# Questions and Answers on a Minibinder for a Phosphotyrosine Phosphatase Domain

The target is the phosphotyrosine protein phosphatase I domain-containing protein from Caldilineae.

Target sequence: MPTILLICTANQCRSPLAEGLLQRELSARGLDDWCVASAGAWAEDGRAADRRSQAVAAEWGVDLSGHRARRVDEMLLAQADVVLCMERGHEEALRLEFPALATRLHLFSELGGLRYDIADPVRGNMDDFRALRRDLQRLIEVGMARLVAWGEGPHPPAPLFRG

Starting binder sequence: DIEKQTSKKIREMFKEKGLTTRKEKREFFKNNLKSVIDDVLKALEKKNGGLSKDERKRVLKYLFFVFFLFMGPPKELIKLKDEYLQ

Predicted structure:
């Protein structure tokens, strides 16, 4: 049962939206046994998804009202088969602290075959959040085969739980 | 890119201090937050012939991602982040 962990900064705008959209797409493709989770490098535990992320998700039939922000930790990382980071800074920081995870770390943008940061819309308006939703949806759609390959591929053992 | 240069400098600091475990690295950061920031910025400014305002912000943002991952978010670290990234 592959687990995908999505990482952004606060776990309120980008990664909760991506989580809901990705879980919906996996279910639509018959991959209901795949697990999607999200966390933030600077997250404050218990915070709700940004109301604007909730709104643009709801426009697409995705309910984020139950989302509670969580900070990324060793347990989440060890359980993940794929870690998708919104920004290069997230990816590099995780690689620095957890070098054994390097083969599991990817940028979310790599689903589309490129490597770039997915911008934080927090200072933007609803149009910026709708644009974010569309970008995430496109990347998920075009990148599903790549994501499945990453999730089903061989992985080195997670060093975080080695005896 | 500038995040990779920053991570390379941090790995050099770990090597110079003989820090091999995650616990040692966490304690190093706890005791040396401002000096790590200052040393990294100084080294990257030297290597690159200065840093643009955007590059400096990216370095600082990256450093606080690293600090939060190693240490979690104590009040002191959150306050320092706000001071540098305001």
């Amino acid at each position: 049962m592959p687990t995908i962990l999505l990482i952004c900064t606060a776990n309120q705008c980008r990664s909760p939206l991506a989580e809901g959209l990705l879980q919906r797409e996996l279910s639509a493709r018959g991959l209901d046994d795949w697990c999607v989770a999200s966390a933030g490098a600077w997250a404050e535990d218990g915070r709700a998804a940004d109301r604007r992320s909730q709104a643009v998700a709801a426009e697409w039939g995705v309910d984020l009202s139950g989302h509670r922000a969580r900070r990324v930790d060793e347990m989440l990382l060890a359980q993940a088969d794929v870690v998708l980071c919104m920004e290069r800074g997230h990816e590099e920081a995780l690689r620095l602290e957890f070098p054994a995870l390097a083969t599991r770390l990817h940028l979310f943008s790599e689903l589309g075959g490129l490597r770039y940061d997915i911008a934080d819309p927090v200072r933007g308006n609803m149009d910026d959040f709708r644009a974010l939703r569309r970008d995430l949806q496109r990347l998920i759609e075009v990148g599903m085969a790549r994501l499945v390959a990453w999730g089903e591929g061989p992985h080195p053992p997670a060093p975080l739980f080695r005896g | 890119d500038i995040e990779k240069q920053t991570s390379k400098k941090i790995r050099e600091m770990f090597k110079e201090k003989g820090l091999t475990t995650r616990k040692e690295k966490r304690e190093f950061f706890k005791n040396n937050l401002k000096s790590v920031i200052d040393d990294v910025l100084k080294a990257l400014e030297k290597k690159n012939g200065g840093l643009s305002k955007d590059e400096r912000k990216r370095v600082l943002k990256y450093l606080f991602f690293v600090f939060f991952l190693f240490m979690g978010p104590p009040k002191e670290l959150i306050k320092l982040k706000d001071e540098y990234l305001q």

Every structure and every change in binding described here comes from a computational model judging predicted interfaces, and nothing has been measured.

## Trial 1: E3T and R11Q

Q: The starting design is the first parent sequence. Do E3T and R11Q, both on the binder's helix 1, weaken its predicted binding?

A: Yes, they do, by a plain margin in the prediction, so the parent sequence stays as it is. E3 rests against the target's E92, and T3 still does. R11 lies against the target's L96, and so does Q11. The one listed change is elsewhere: the binder's R58 no longer sits near the target's R88, a pairing of two positive charges. Losing that should help if anything, so the contacts do not explain the result. Both mutations remove a charge, but the trial cannot say which one matters.

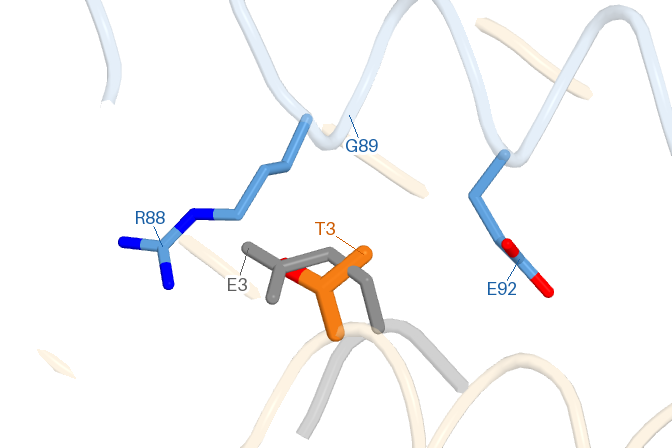
E3T beside the target's R88, G89 and E92, with the old side chain in gray, the new one in orange and the target's residues in blue. The close-ups each come from a single predicted structure, whose polar contacts are dashed; some don't hold up in repeat predictions, and the text doesn't count them.

## Trial 2: Y62A

Q: Does Y62A, in the middle of the binder's helix 3, sacrifice predicted binding strength?

A: No, predicted strength improves, and Y62A is carried forward into the parent sequence. Y62 lies across the target's G89, E92 and A93, while A62 keeps only a light touch on G89. In exchange, two helix 1 residues engage more: E3 now rests against the target's R88, though it also comes near the acidic D117, and F14 meets the target's L96. R22 loses its contact with the target's F98. A likely reason is size: the small alanine may leave room for helix 1 to sit closer.

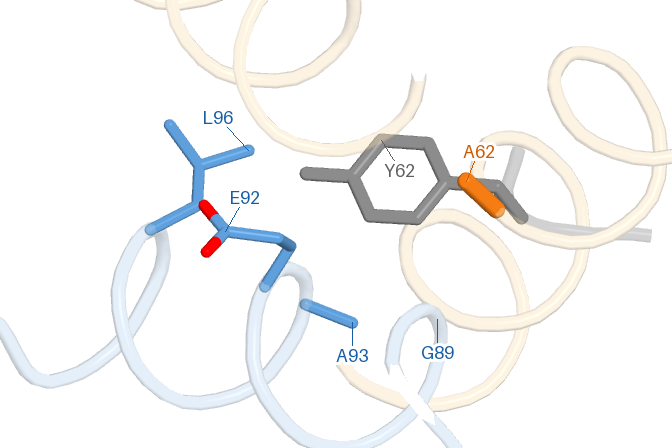
Y62A beside the target's G89, E92, A93 and L96.

## Trial 3: S7R, R22N and L69G

Q: Tell me whether the variant with S7R (helix 1), R22N (helix 2) and L69G (helix 3) gains or loses predicted affinity for the target.

A: It loses predicted affinity, and by a wide margin, so the parent sequence is kept. In that parent, S7 hydrogen-bonds to the target's E92, R22 forms a salt bridge with the target's E97, and L69 sits against the target's A93 and L94. The model does not place the variant reliably, so no new contacts can be read for R7, N22 or G69. The losses are plausible from chemistry alone: asparagine has no charge to pair with E97, and glycine has no side chain to cover A93 and L94. The three mutations are not separated.

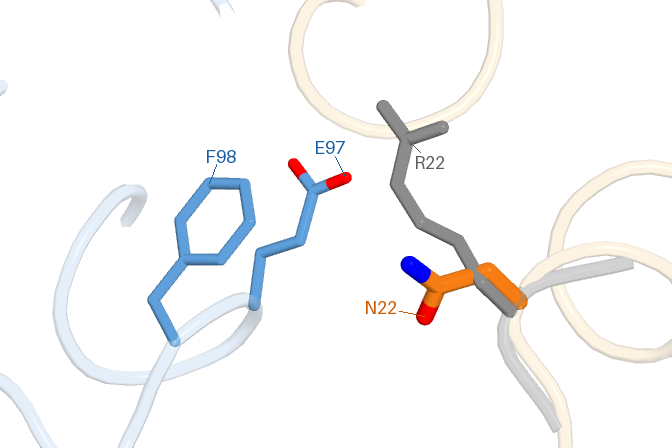
R22N, laid onto the earlier design's pose, beside the target's E97 and F98.

## Trial 4: E3S and R58D

Q: Would one anticipate the variant with E3S (helix 1) and R58D (helix 3) to bind the target less well than the parent sequence?

A: Yes, much weaker binding is predicted, and neither mutation is kept. E3 touches the target's R88, G89 and E92 and lies near D117; S3 keeps only R88. R58 sits close to the target's R88, positive beside positive, while D58 makes no lasting contact with the target. On paper an aspartate should suit R88, but the model shows no such pairing. Part of the loss may come from S3, which is shorter than glutamate and has no negative charge to offer R88, though the two mutations cannot be told apart.

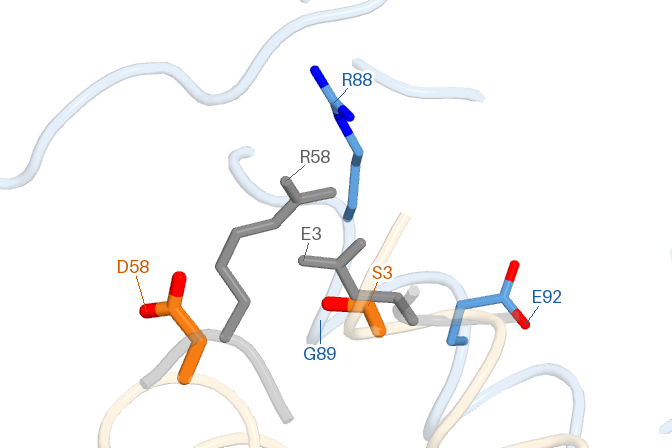
E3S and R58D beside the target's R88, G89 and E92.

## Trial 5: K61Y and F70L

Q: Do K61Y and F70L, both on helix 3, weaken predicted binding?

A: No, predicted binding looks about the same, and the parent sequence is retained. K61 forms a salt bridge with the target's E87; Y61 gives that up and lies against the target's W42 instead. F70 rests against the target's E97, and L70 does too. One reading is that the new contact between two aromatic rings roughly makes up for the lost charge pair.

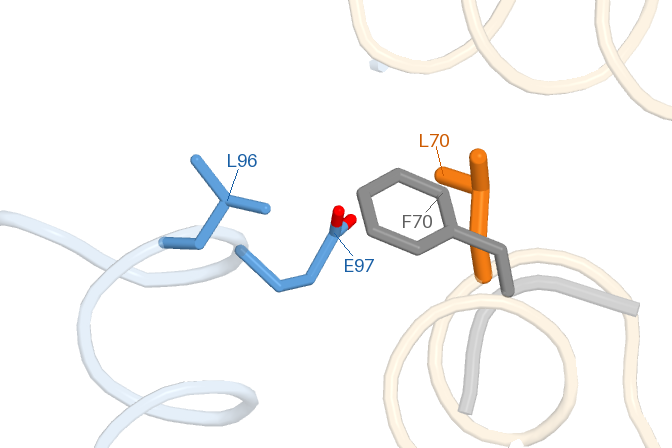
F70L beside the target's L96 and E97.

## Trial 6: R58Q and K61Y

Q: Do R58Q and K61Y, again on helix 3, sacrifice predicted binding strength?

A: Yes, predicted strength is sacrificed, heavily, and the parent sequence stands. Y61 again trades the salt bridge with the target's E87 for contact with W42. R58 sits near the target's R88, and Q58 only grazes it. Since K61Y costs little alongside F70L in the previous trial, suspicion falls on R58Q, without proof. The contacts do not show why: swapping arginine for a neutral residue eases a clash of like charges, yet the prediction worsens.

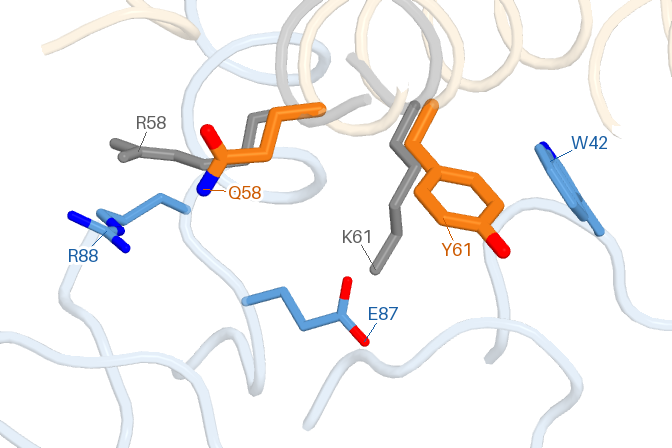
K61Y and R58Q beside the target's W42, E87 and R88.

## Trial 7: D1Q, S7A and F68Y

Q: Tell me whether the variant with D1Q (the leading loop), S7A (helix 1) and F68Y (helix 3) gains or loses predicted affinity.

A: It loses a great deal of predicted affinity, so the parent sequence is unchanged. Q1 makes fuller contact with the target's R88 than D1 does. A7 gives up the hydrogen bond from S7 to the target's E92, leaving faint contact with E92 and L96. Y68 stays against the target's W42, as F68 does, and its backbone adds a hydrogen bond to the target's R71. Elsewhere, F14 lets go of the target's L96; that lost hydrophobic contact may contribute, but the trial does not isolate a cause.

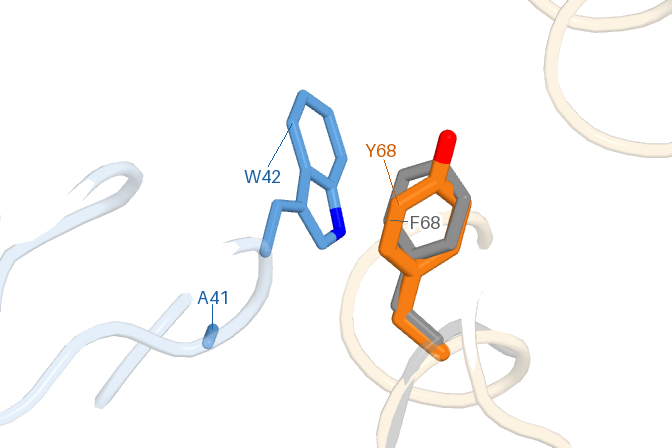
F68Y beside the target's A41 and W42.

## Trial 8: T20K, F65N and P74S

Q: Would one anticipate the variant with T20K, F65N and P74S to bind the target less well than the parent sequence?

A: Yes, far weaker binding is predicted, and the parent sequence is kept. Positions 20 and 74 are in loops and make no lasting contact with the target before or after. F65, on helix 3, covers the target's T9, G89 and H90, whereas N65 reaches only G89. The salt bridge between K61 and the target's E87 also disappears. F65N is therefore the likeliest culprit, since asparagine is smaller and polar where an aromatic ring filled the space, but it is not tested alone.

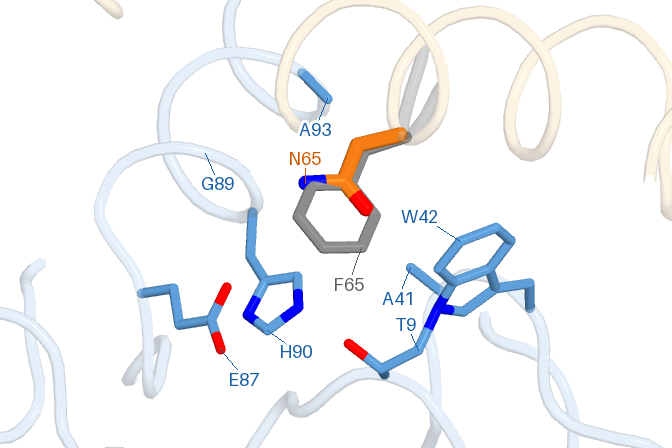
F65N beside the target's T9, A41, W42, E87, G89, H90 and A93.

## Trial 9: S7A

Q: Does S7A on helix 1, this time alone, weaken predicted binding?

A: No, predicted binding looks unaffected, and the parent sequence stays in place. S7 hydrogen-bonds to the target's E92; A7 cannot, and only brushes E92 and L96. The inference is that this hydrogen bond adds little to the prediction. It also makes S7A an unlikely source of the large loss seen with D1Q and F68Y.

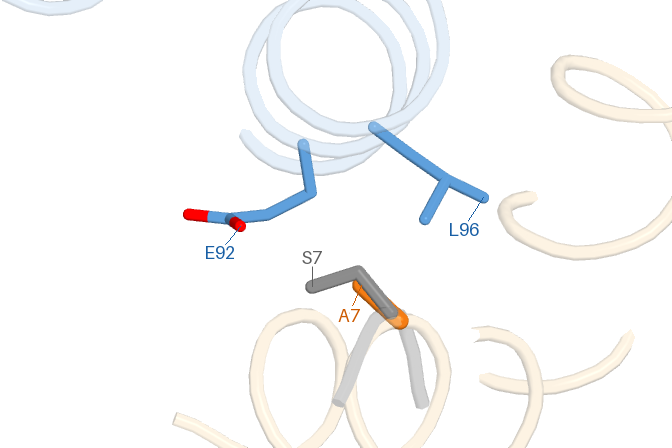
S7A beside the target's E92 and L96.

## Trial 10: R11V, L69I and F70E

Q: Do R11V (helix 1), L69I and F70E (both helix 3) sacrifice predicted binding strength?

A: Yes, predicted strength is plainly sacrificed, and none of the three is adopted. V11 makes only faint contact with the target's L96, where R11 lies firmly against it. I69 does well on contacts, keeping the target's A93 and L94 and adding E97 and F98. E70 still touches the target's E97, but now sets one negative charge beside another. F14 also loses L96, and R22 loses its salt bridge with E97. Repulsion between E70 and E97 is a reasonable suspect, though not an isolated one.

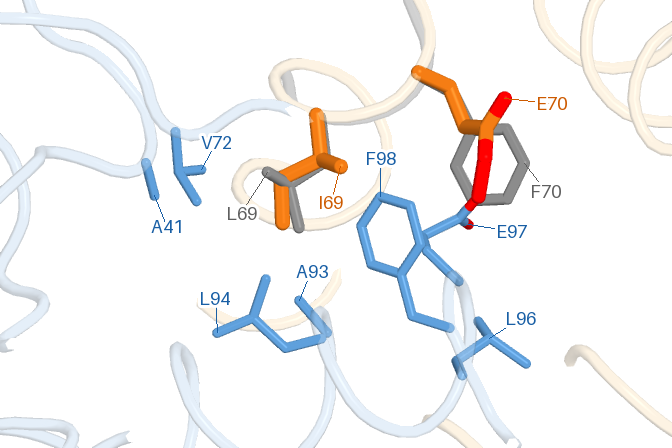
L69I and F70E beside the target's A41, V72, A93, L94, L96, E97 and F98.

## Trial 11: F14Y and F70Y

Q: Tell me whether the variant with F14Y (helix 1) and F70Y (helix 3) gains or loses predicted affinity for the target.

A: It loses predicted affinity, by a plain margin, and the parent sequence remains. The contacts suggest otherwise. Y14 keeps the target's L96 and adds contact and a hydrogen bond with E97; Y70 also hydrogen-bonds to E97. K25 gains a salt bridge with E97, L69 touches it, and the backbone of F68 hydrogen-bonds to the target's R71. Against this, R22 loses its salt bridge with E97 and V66 loses L96. On balance the contacts do not explain the drop, a reminder that more of them need not mean a better prediction.

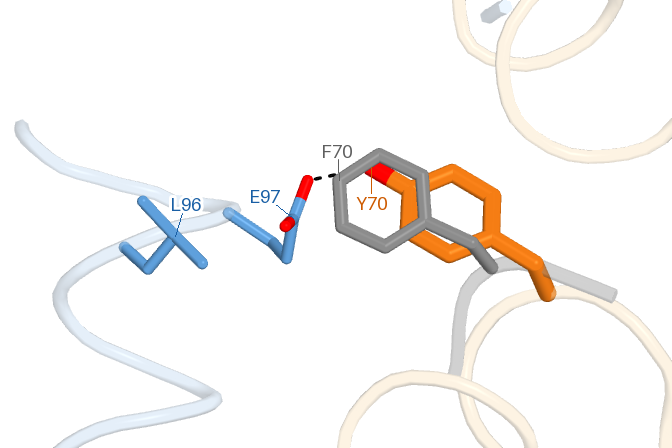
F70Y beside the target's L96 and E97.

## Trial 12: S7A and F68G

Q: Would one anticipate the variant with S7A (helix 1) and F68G (helix 3) to bind the target less well than the parent sequence?

A: No, better binding is predicted, and both mutations join the parent sequence. A7 trades a hydrogen bond for simple contact with the target's E92. F68 covers the target's W42; G68 has no side chain to do so, but its backbone hydrogen-bonds to the target's R71. Nearby, F64 gains a backbone hydrogen bond to W42, K25 pairs with E97, and F65 exchanges G89 for I7. Because S7A alone changes little, the gain points to F68G, perhaps because removing a bulky ring lets the backbone come closer.

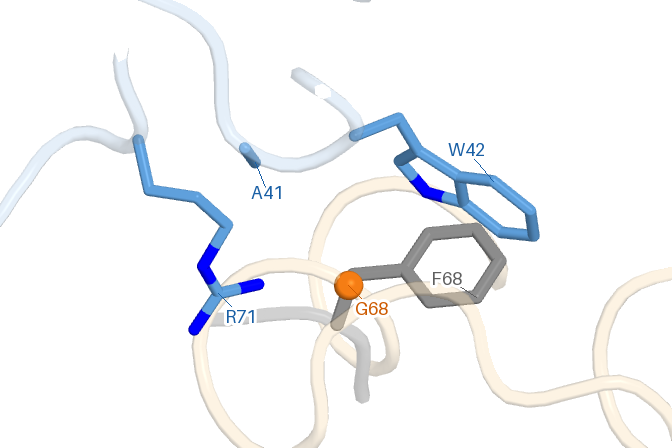
F68G beside the target's A41, W42 and R71.

## Trial 13: R11Y

Q: Does R11Y, on helix 1, weaken predicted binding?

A: Yes, it does, plainly, so R11 stays in the parent sequence. Y11 keeps the target's L96 and adds contact and a hydrogen bond with E97. The cost appears nearby: E3 loses the target's E92, and K4 loses its salt bridge with E92 along with an unfavorable approach to R95. The bulkier ring may nudge helix 1 out of place, costing more than its own contacts return.

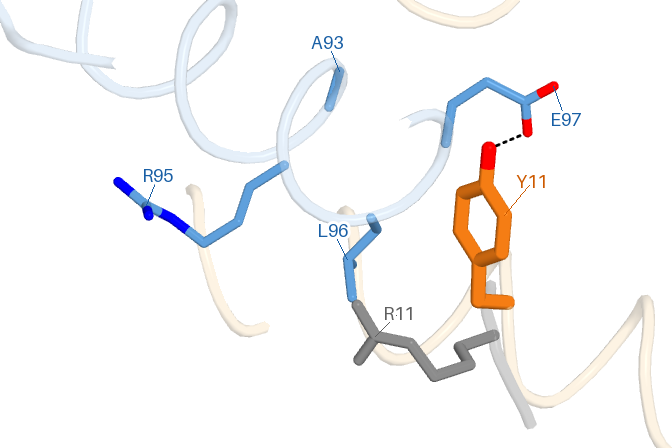
R11Y beside the target's A93, R95, L96 and E97.

## Trial 14: R58W

Q: Does R58W, on helix 3, sacrifice predicted binding strength?

A: Yes, predicted strength is sacrificed by a plain margin, and R58 is kept. R58 sits near the target's R88 with matching charge, and W58 makes no lasting contact with the target at all. This mutation stands alone, so the loss belongs to it. The listed contacts still do not say what R58 contributes, since its only noted neighbor should repel it.

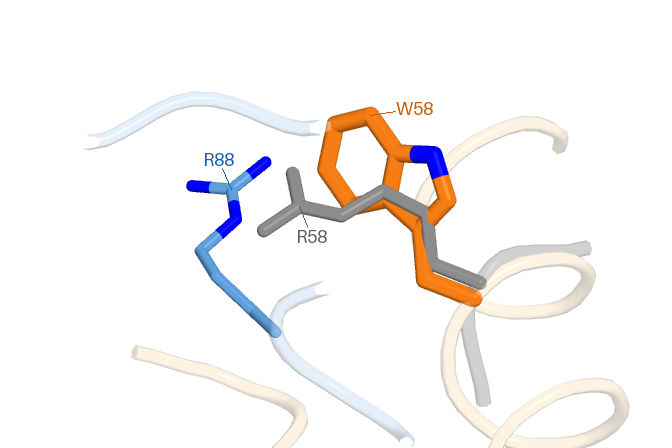
R58W beside the target's R88.

## Trial 15: E3D and G68L

Q: Tell me whether the variant with E3D (helix 1) and G68L (helix 3) gains or loses predicted affinity.

A: It loses predicted affinity by a wide margin, and the parent sequence holds. E3 touches the target's R88, G89 and E92; D3, with the same charge on a shorter side chain, keeps only R88. L68 covers the target's W42 and R71 but gives up the backbone hydrogen bond to R71 that G68 makes. P73 gains R71, while K4 loses its salt bridge with E92 and A7 loses E92 as well. The shorter reach of D3 may explain part of this, but G68L is not separated from it.

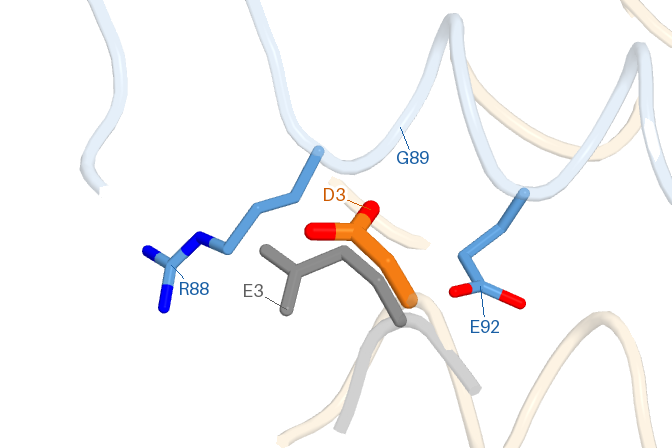
E3D beside the target's R88, G89 and E92.

## Trial 16: G68K

Q: Would one anticipate the G68K variant to bind the target less well than the parent sequence?

A: Yes, far weaker binding is predicted, and G68 remains. G68 offers the target's R71 a backbone hydrogen bond. The model cannot settle where K68 goes, so its contacts are unknown. A likely reason is that lysine brings both bulk and a positive charge to a spot beside the positively charged R71.

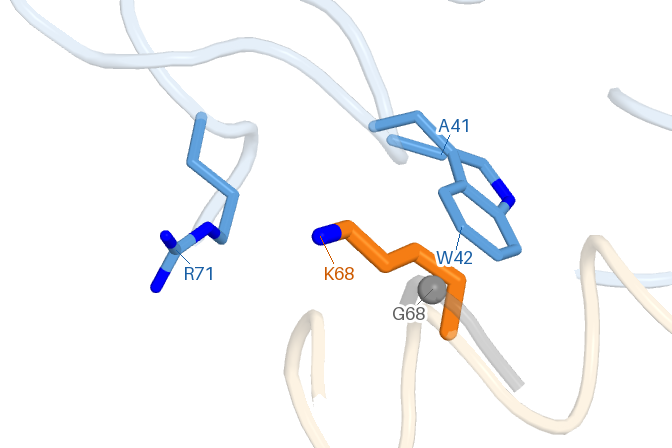
G68K beside the target's A41, W42 and R71.

## Trial 17: R11E, F70N and G72Q

Q: Do R11E (helix 1), F70N (helix 3) and G72Q (the loop after helix 3) weaken predicted binding?

A: No, together they strengthen it in the prediction, and all three are carried forward. E11 lies against the target's L96, as R11 does. N70 replaces F70's contact with the target's E97 by a hydrogen bond. G72 only skims the target's A41 and R71, whereas Q72 both touches R71 and hydrogen-bonds to it. F14 and L69 gain contact with E97 and R22 regains F98, while F65 gives up T9. Polar side chains plausibly suit the charged E97 and R71, but no variant shows which mutation earns the gain.

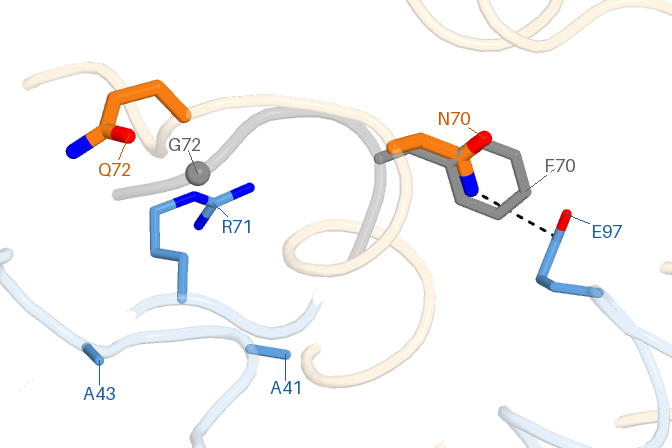
G72Q and F70N beside the target's A41, A43, R71 and E97.

## The best design

Q: Which sequence comes out best?

A: The one from this last trial, carrying S7A, R11E, Y62A, F68G, F70N and G72Q. It is predicted to bind far better than the starting design, and the model is confident of its interface. Whether it binds in reality is unknown.

Final binder sequence: DIEKQTAKKIEEMFKEKGLTTRKEKREFFKNNLKSVIDDVLKALEKKNGGLSKDERKRVLKALFFVFGLNMQPPKELIKLKDEYLQ

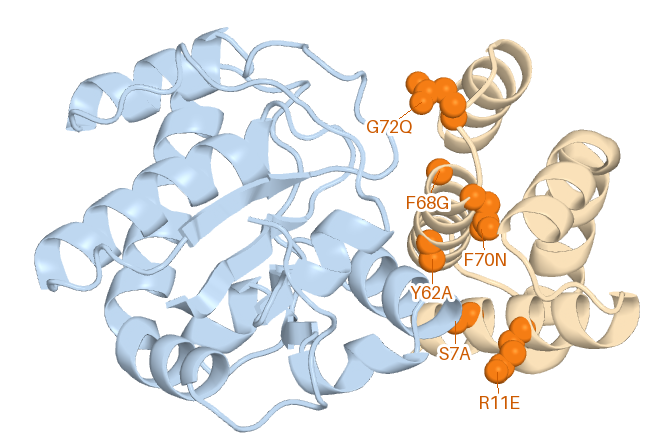
The whole final complex, with the target in pale blue, the binder in pale orange and the side chains that differ from the start as orange spheres.

## What this target wants from a binder

Q: Which binder positions carry the interface, and what should each one hold?

A: The predictions favor a hydrophobic center on helix 3, with F65, V66 and L69 around the target's A93 and its neighbors, and F14 and I10 on helix 1 against L96. Replacing F65 with asparagine or L69 with glycine goes with large predicted losses, though always in company with other mutations.

Around that center, charge matters. The target's E97 favors positive or neutral polar partners: R22 and K25 pair with it, and N70 hydrogen-bonds to it. A glutamate at position 70 appears in a losing combination. K61 pairs with E87, yet tyrosine there costs little in one combination, so lysine looks useful rather than essential. E3 is best left as glutamate: threonine, serine and aspartate all appear in losing variants, though never alone.

Q: Where does size matter most?

A: At positions 62 and 68. Alanine at 62 is favored over tyrosine on its own evidence. Glycine at 68 is favored too: lysine alone is predicted to be far worse, and tyrosine and leucine appear only in losing combinations. Next to it, Q72 offers the target's R71 a polar partner, although its benefit is not isolated.

Q: What calls for caution?

A: R58 should stay, even though it sits near the target's R88: tryptophan alone weakens the prediction, and aspartate and glutamine both appear in large losses. Position 11 disfavors tyrosine and accepts glutamate, at least alongside F70N and G72Q. Position 7 seems indifferent between serine and alanine. Finally, a longer list of contacts is no guarantee, since tyrosines at 14 and 70 add several and still lose predicted affinity.